The target is the thaumatin-like protein of kiwifruit (Actinidia deliciosa), with the sequence: ATFNIINNCPFTVWAAAVPGGGKRLDRGQNWIINPGAGTKGARVWPRTGCNFDGAGRGKCQTGDCNGLLQCQAFGQPPNTLAEYALNQFNNLDFFDISLVDGFNVAMEFSPTSGGCTRGIKCTADINGQCPNELRAPGGCNNPCTVFKTDQYCCNSGNCGLTNFSKFFKDRCPDAYSYPKDDQTSTFTCPAGTNYKVVFCP

The starting binder is a nanobody of 118 residues, with the sequence: EVKLVESGGGLVQPGGSLRLSCAASGFSFFAFDMGWYRQTPGKQRDLVADIDVSGNTGYGDSVKGRFTISRDNTKNTVYLQMNSLKPEDTAVYYCAAESILHADRMYWGQGTQVTVSS

Predicted starting complex, target first:
């Protein structure tokens, strides 16, 4: 598939992808990646406040992946996630926006090829309205990151909605607000669909 | 409200058979790879068998040829057929669901005891 990753923010975003690596995107720039059929557990996310040397080593304020421009692992929260799995059961792609690792940059994740039209946006002012307990430099953490309890992280599978998950869900109804939010937050397209991921849509 | 509920465990003689079932609810079953793990006291959970959303299977070396994993997407259920059981198969067996989307997310059942003893 073809993914067009676009920075429409008035600030530089260092886009990250596993698989795919990473790329600095100044305002209006894009990056095209071509994840293979059958790719799963995959992520695209924005990084902000980054500084990298000529060898691609440094640090990001949000979404940092062990100090590498070319990510080999997932980023450090907070970071808004685009998640996907291609060519899965019943010849479907699965995709979502997830706030389970928090929020840093507004995002759209939408199909761009015919036959599939349902996209996802999370564009509310989450950073400006972030509860004090969840505030982080450059973003807004999920309570799982801050408190690390099973109530918020759902590692044992015994959890429910909280006031914190409601904060995220009210602002981005189509995005994961907590780990068990599958019923409202997972979307599908036919396998072979192309996509865009737009920062600050 | 993710739930994974195992059943079918019990006491069985060496050479016998058991069929484990895991009923899943609260998530889109076909968006999860499924697996069976087992654990004896004081040890880590070991992968016994897994089955991806497309039906491809994998098995731990000690159970190949004796155990068969399957899934029924219409019943949201995964099965483990265990044949030719040996005393070393004695363990608590756990059903697990791994999201195809959320690479670090795994849900676990409460476990069902299998005891192989004469």
């Amino acid at each position: 598939a073809t993914f067009n990753i676009i920075n429409n923010c008035p600030f530089t975003v260092w886009a990250a992808a596993v698989p795919g690596g990473g790329k600095r995107l100044d305002r209006g720039q894009n990056w095209i990646i071509n994840p293979g059929a059958g790719t799963k557990g995959a992520r695209v996310w924005p990084r902000t406040g980054c500084n990298f040397d000529g060898a691609g080593r440094g640090k990001c304020q949000t979404g940092d992946c062990n100090g590498l421009l070319q990510c080999q692992a997932f980023g450090q929260p907070p970071n808004t996630l685009a998640e996907y799995a291609l060519n899965q059961f019943n010849n479907l792609d699965f995709f979502d926006i997830s706030l389970v690792d928090g929020f840093n940059v507004a995002m759209e994740f939408s199909p761009t090829s015919g036959g599939c039209t349902r996209g996802i946006k999370c564009t509310a002012d989450i950073n400006g309205q972030c509860p004090n307990e969840l505030r982080a430099p450059g973003g807004c953490n999920n309570p799982c990151t801050v408190f690390k309890t099973d109530q918020y992280c759902c590692n044992s599978g015994n959890c429910g909605l909280t006031n914190f998950s409601k904060f995220f869900k009210d602002r981005c109804p189509d995005a994961y607000s907590y780990p068990k939010d599958d019923q409202t937050s997972t979307f599908t397209c036919p396998a072979g669909t192309n996509y865009k991921v737009v920062f600050c849509p | 409200e993710v739930k994974l509920v195992e059943s079918g465990g019990g006491l069985v003689q060496p050479g016998g058979s058991l069929r484990l079932s895991c009923a899943a609810s609260g998530f889109s079953f076909f968006a999860f790879d499924m697996g069976w793990y087992r654990q004896t006291p004081g040890k880590q959970r070991d992968l016994v068998a897994d089955i991806d959303v497309s039906g491809n299977t994998g098995y731990g070396d000690s159970v190949k040829g004796r155990f068969t994993i399957s899934r029924d997407n219409t019943k949201n259920t995964v099965y483990l057929q265990m044949n030719s059981l040996k005393p070393e198969d004695t363990a608590v067996y756990y059903c697990a669901a791994e999201s195809i989307l959320h690479a670090d997310r795994m849900y676990w059942g409460q476990g069902t005891q299998v005891t192989v003893s004469s």

The site spans target strands bearing E83, Y84, A85 and F94, flanked by K40, Q88, F89 and the region around P179, K180 and D182. Binder CDR3 lies across the strands, CDR1 reaches target K40, F89 and F94, and CDR2 meets target Q88. Residues are numbered sequentially along each chain, not by an antibody scheme. All structures and changes in binding described here are computed, and none is measured experimentally. Each mutant is built on and compared with the baseline, the best design up to that point.

The first mutant carries D33Y in CDR1, where the aspartate forms a salt bridge with target K40. Predicted binding is far weaker, and the nanobody can no longer be placed reliably on the target. Tyrosine removes the charge and adds bulk, either of which could disrupt the pairing with the lysine.

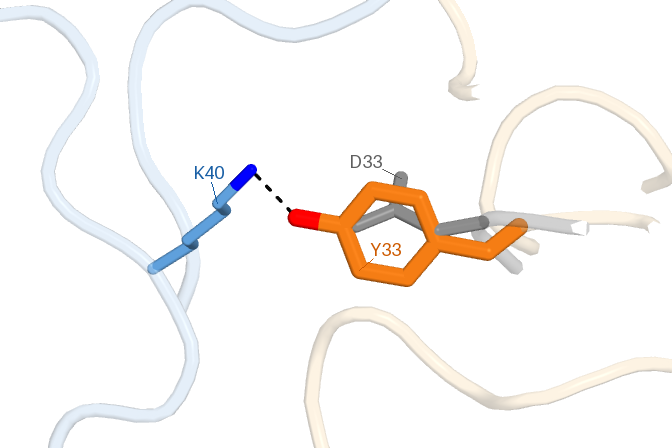
D33Y beside target K40, with the old side chain in gray, the new one in orange and the target in blue. Each close-up shows one of several predicted models, with close polar atoms joined by dashes; only those that persist from model to model count as bonds in the text.

F27S, F32H, V53F and L101E are introduced together. Both phenylalanines graze target D182, V53 rests on target Q88, and L101 lies against target Y84, A85, F94 and T186. Predicted affinity decreases. The glutamate hydrogen-bonds to target T186 and the F95 backbone but sits near target D96, while binder D104 loses its salt bridge to target R43. Placing one acid beside another in a partly hydrophobic patch is a plausible cause, although the other replacements may contribute.

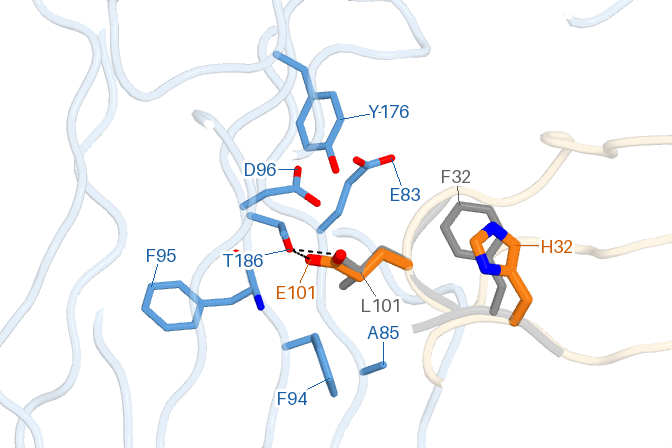
L101E and F32H, with target residues including A85, F94, F95, D96 and T186.

Another mutant combines S28I, V53T and S99H. Neither serine has a stable partner, and the valine contacts target Q88. Predicted affinity is slightly higher, and this mutant becomes the baseline. T53 hydrogen-bonds to target Q88 and the F89 backbone, H99 hydrogen-bonds to target D182, and I28 makes only glancing contact. Threonine adds a hydroxyl within the shape of valine, and the new polar contacts may together explain the gain.

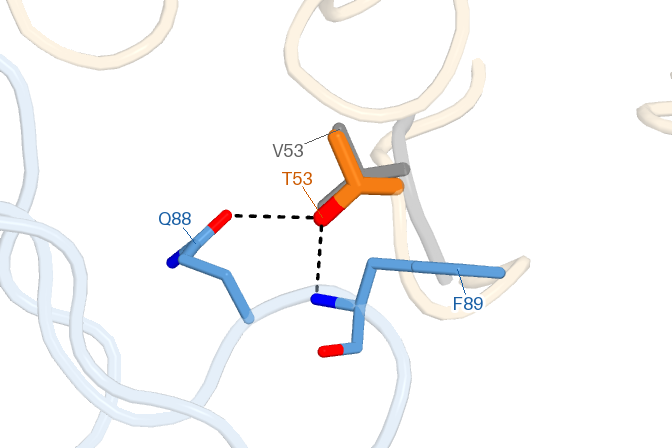
V53T with target Q88 and F89.

D52W, T53L, S54Y and I100E alter CDR2 and CDR3 at once. D52 lightly touches target K40, T53 and S54 face the target's Q88 loop, and I100 contacts target G41, A85, Q88 and F94. Predicted binding is much weaker, with no dependable model of the complex. Crowding in CDR2 and a charge in place of a hydrophobic side chain are both possible causes.

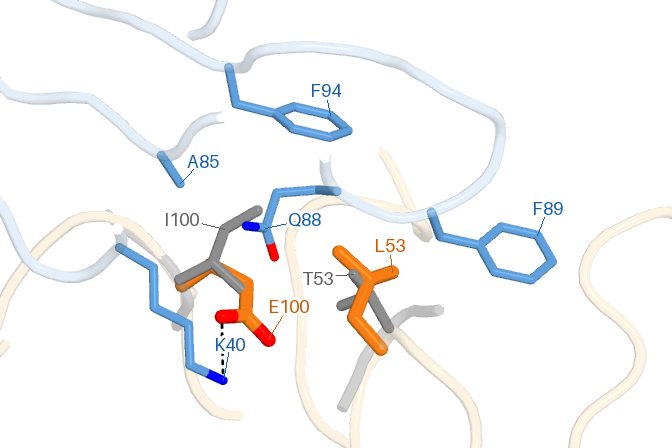
I100E and T53L among target K40, A85, Q88, F89 and F94.

F30Y adds a hydroxyl to the CDR1 ring that lies against target F89 and F94. Predicted affinity is essentially unchanged, and the baseline keeps F30. Tyrosine meets the same partners, which suggests that the shared ring does the work.

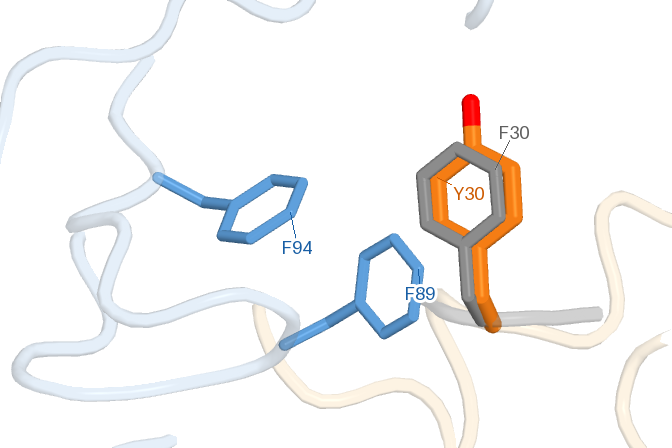
F30Y with target F89 and F94.

S54A removes the hydroxyl from a CDR2 serine that skims target N87, Q88 and F89. Predicted binding stays about the same, so the replacement is not adopted. The alanine has no persistent contact here, and the hydroxyl appears dispensable.

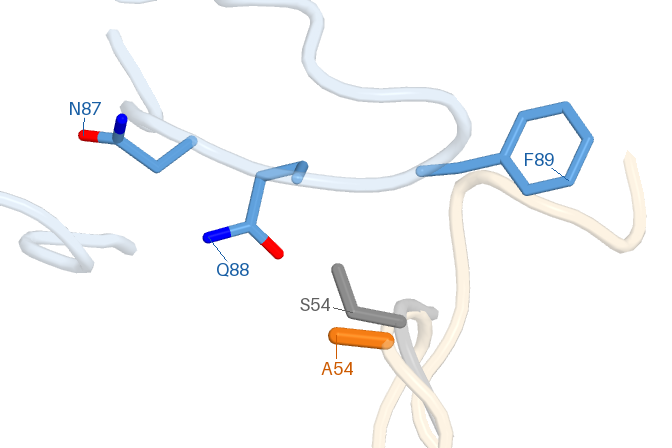
S54A beside target N87, Q88 and F89.

The next mutant carries F30W, T53W and Y107Q. In the baseline, F30 contacts target F89 and F94, T53 bonds to target Q88 and F89, and Y107 rests on target G157. Predicted affinity is lower. Although Q107 gains a hydrogen bond to target K180, W30 loses target F94 and W53 lacks the hydrogen bonds of threonine. The tryptophans may fit this aromatic edge poorly, but neither is tested alone.

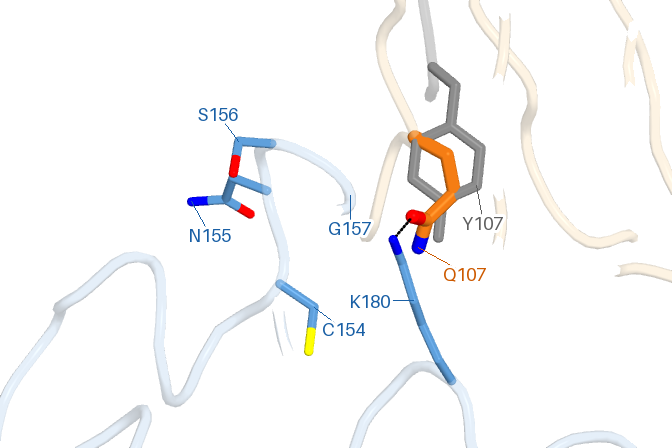
Y107Q with target C154, N155, S156, G157 and K180.

M106T replaces a CDR3 methionine that has no lasting contact with the target. There is no appreciable change in predicted affinity, and the baseline stands. Threonine only brushes target N155, consistent with a peripheral position.

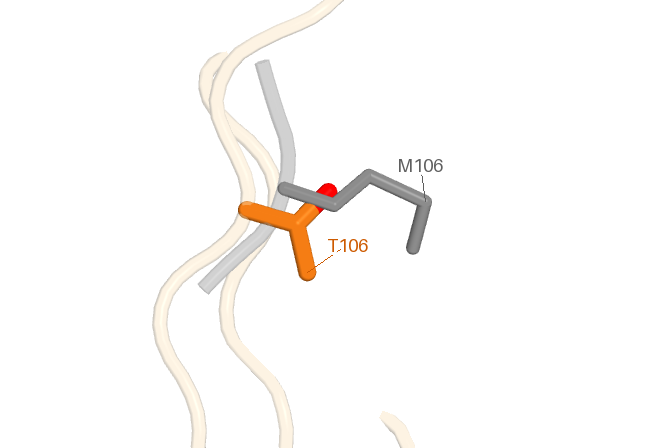
M106T, with no target residue near enough to be drawn.

F32Y modifies a CDR1 ring that makes no regular target contact in this baseline. Predicted binding is weaker. Yet the tyrosine hydrogen-bonds to target D182 and neighbouring CDR1 residues gain contacts, while binder E1 and V2 lose theirs with target N158 and G157. The contacts do not clearly explain the result, and an added hydrogen bond evidently need not improve a design.

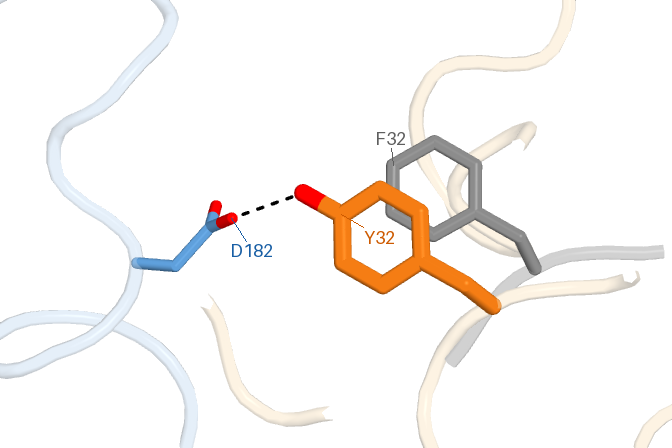
F32Y with target D182.

S54Y, now made alone, puts a large ring where serine lightly meets target N87, Q88 and F89. Predicted affinity decreases sharply, and no reliable binding arrangement emerges. Since alanine is tolerated, the likely problem is lack of room beside this target loop. This replacement could by itself account for the outcome of the earlier combination containing it.

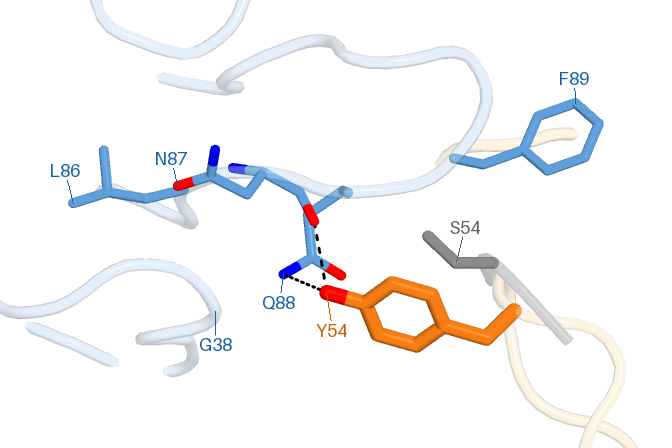
S54Y with target G38, L86, N87, Q88 and F89.

H102N changes the CDR3 histidine that hydrogen-bonds to target E83 and leans on target Y176. Predicted affinity is far lower, and the position of the nanobody becomes uncertain. Asparagine is shorter and cannot carry a positive charge, so it may be unable to engage this acidic part of the site.

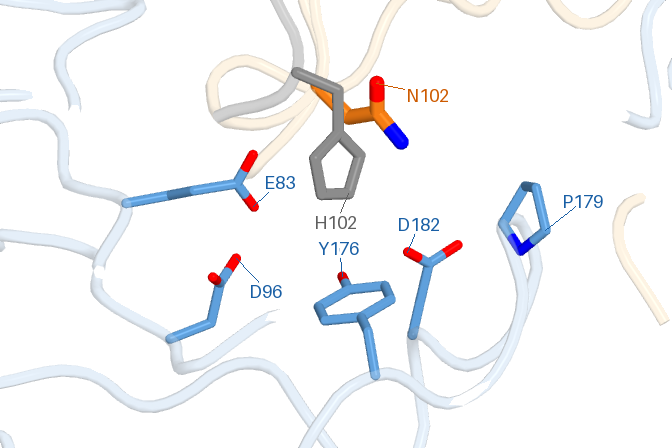
H102N with target E83, D96, Y176, P179 and D182.

D52E lengthens a CDR2 acid that only just reaches target K40. Predicted binding is comparable to that of the baseline, which is retained. The glutamate forms a salt bridge with that lysine, but binder T53 loses its contacts with target F89, so gain and loss may cancel.

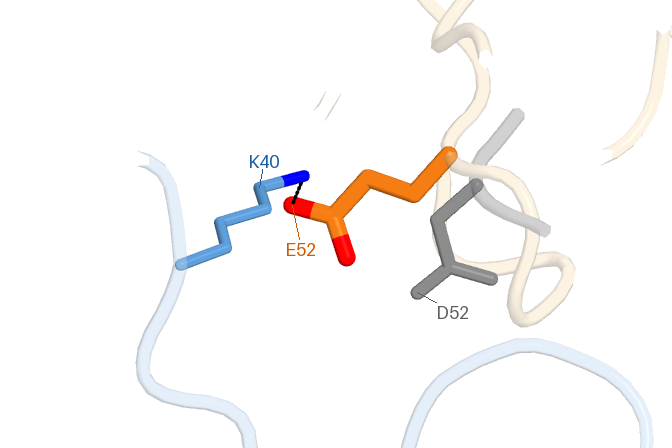
D52E beside target K40.

G26W, L101T, D104Y and R105W are then combined. G26 grazes target K180, L101 covers target Y84, A85 and F94, D104 has no stable partner, and R105 lies on target P179. Predicted affinity decreases. T101 keeps its neighbours and hydrogen-bonds to target D96, W105 spreads over target V100, C153, C154 and P179, and the other new rings engage little. The contacts offer no clear cause, though threonine may cover the hydrophobic patch less well than leucine.

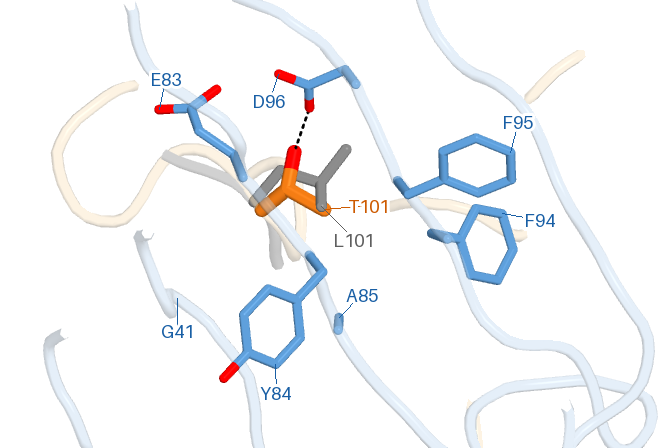
L101T with target residues including E83, Y84, A85, F94 and D96.

A further mutant carries A31L, D52T, S54A and A103L. A31 has no consistent contact in the baseline, D52 and S54 skim target K40 and the Q88 loop respectively, and A103 touches target F74. Predicted binding is far stronger, and all four replacements enter the baseline. L31 reaches target F94 and D182, A54 settles against target Q88, L103 meets target G41, and T52 remains marginal. The backbone of binder G26 also gains a hydrogen bond to target K180. Better filling of the interface by the leucines is a reasonable explanation, since S54A alone is neutral, but no single replacement can be credited.

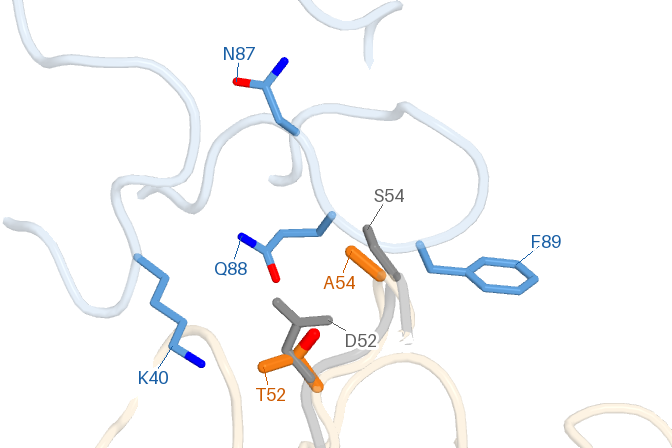
S54A and D52T with target K40, N87, Q88 and F89.

H102R revisits the histidine that contacts target E83 and Y176. Predicted affinity increases slightly, and the arginine is carried forward. It forms salt bridges with target E83 and D101 and lies against target V100. A long, positive side chain seems to suit this acidic region, in keeping with the result for asparagine, although repulsion from nearby target R43 may limit the benefit.

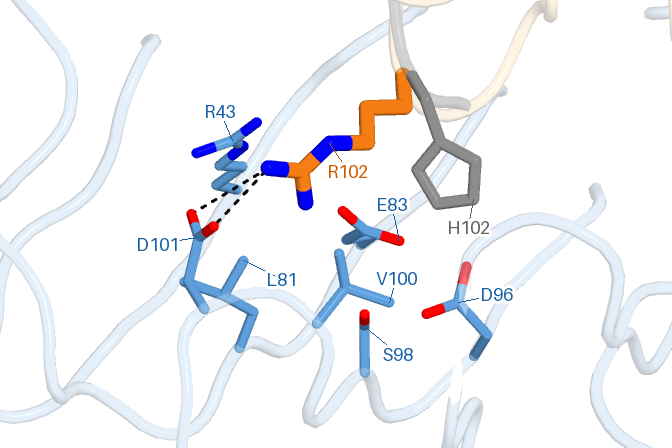
H102R with target residues including R43, E83, V100 and D101.

I28K, D33K and H99K each introduce a lysine. I28 and H99 both contact target D182, while D33 pairs with target K40. Predicted affinity is much lower. K99 forms a salt bridge with target D182 and K28 retains little contact, but K33 now faces the like charge of target K40. This reversal is the likeliest cause, given that D33Y alone is also very damaging.

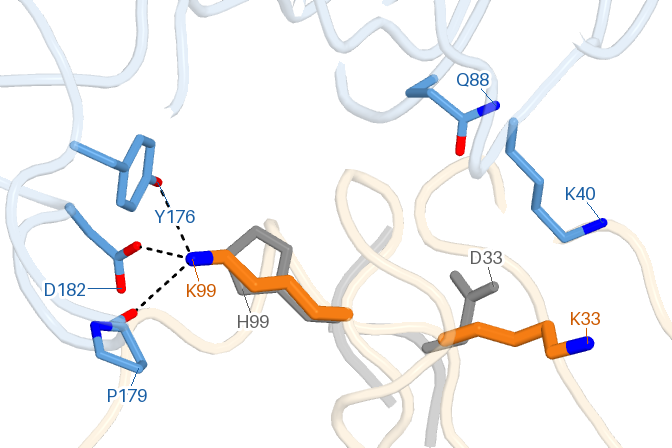
H99K and D33K with target K40, Q88, Y176, P179 and D182.

F30L, T53N and R105H place one replacement in each CDR. F30 contacts target F89 and F94, T53 bonds to target Q88 and F89, and R105 engages the target's P179 backbone and D182 carboxylate. Predicted binding is slightly weaker. L30 loses target F94, N53 loses the bond to target Q88, and H105 keeps neither polar interaction. Binder R102 also parts from target D101. New contacts elsewhere in CDR3 may cushion these losses.

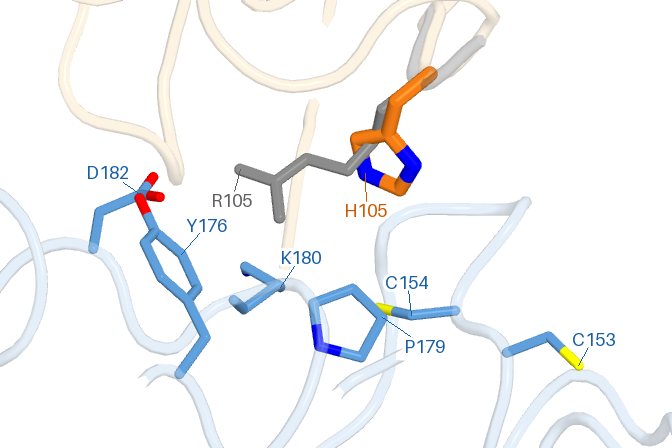
R105H with target C153, C154, Y176, P179, K180 and D182.

T52E, I100L and Y107F are made together. T52 lies just within reach of target K40, I100 contacts target G41, A85, Q88 and F94, and Y107 rests on target S156 and G157. Predicted affinity is lower. L100 and F107 preserve those partners and E52 gains a salt bridge with target K40, while binder E1 and V2 lose contact with target N158. The cause is unclear, although altered side-chain fit or a loosened binder N terminus could contribute.

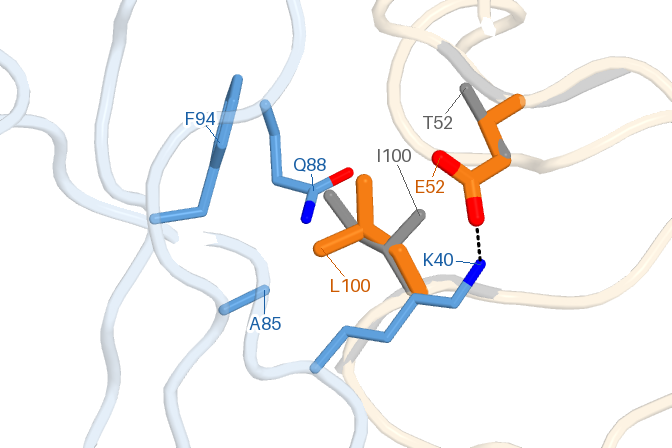
I100L and T52E with target K40, A85, Q88 and F94.

The best design overall is therefore the baseline reached with H102R, which differs from the start by S28I, A31L, D52T, V53T, S54A, S99H, H102R and A103L. Its interface is modelled with confidence, and its predicted binding is far stronger than that of the starting nanobody. Its sequence is: EVKLVESGGGLVQPGGSLRLSCAASGFIFFLFDMGWYRQTPGKQRDLVADITTAGNTGYGDSVKGRFTISRDNTKNTVYLQMNSLKPEDTAVYYCAAEHILRLDRMYWGQGTQVTVSS

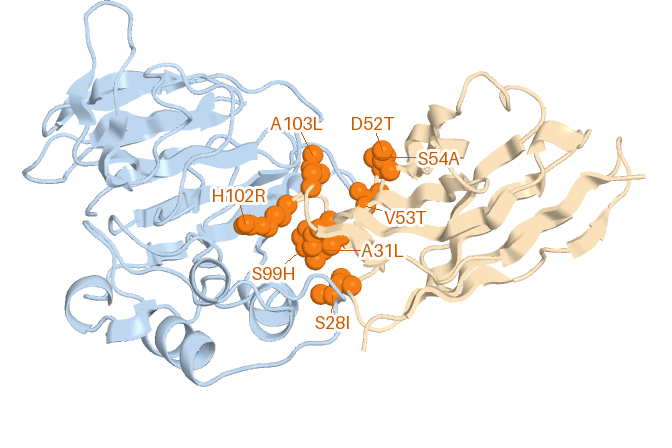
The final complex, with the target in pale blue, the binder in pale orange and the side chains that differ from the start as orange spheres.

Taken together, the predictions favor a binder that covers the hydrophobic surface formed by target Y84, A85, F89 and F94 and complements the charges around it. Binder F30, L31, I100 and L101 supply this cover, with phenylalanine or tyrosine at position 30 and aliphatic side chains at the others. Around them, the favored arrangement has an acid at binder position 33 facing target K40, and histidine or, slightly better, arginine at position 102 facing target E83. Binder H99 and R105 engage target D182, while a compact hydrogen-bonding residue at position 53 and a small one at 54 fit the target's Q88 loop. The preferences at positions 33, 54 and 102 are the best supported, because single replacements test them directly.

The predictions disfavor losing the acid at binder position 33, tyrosine at 32 or 54, and asparagine at 102. Combined mutants also argue, less directly, against bulky residues at 53 and acidic or polar ones at 100 and 101. Extra hydrogen bonds and salt bridges at the rim bring no assured gain in predicted affinity, particularly when existing contacts are lost in exchange.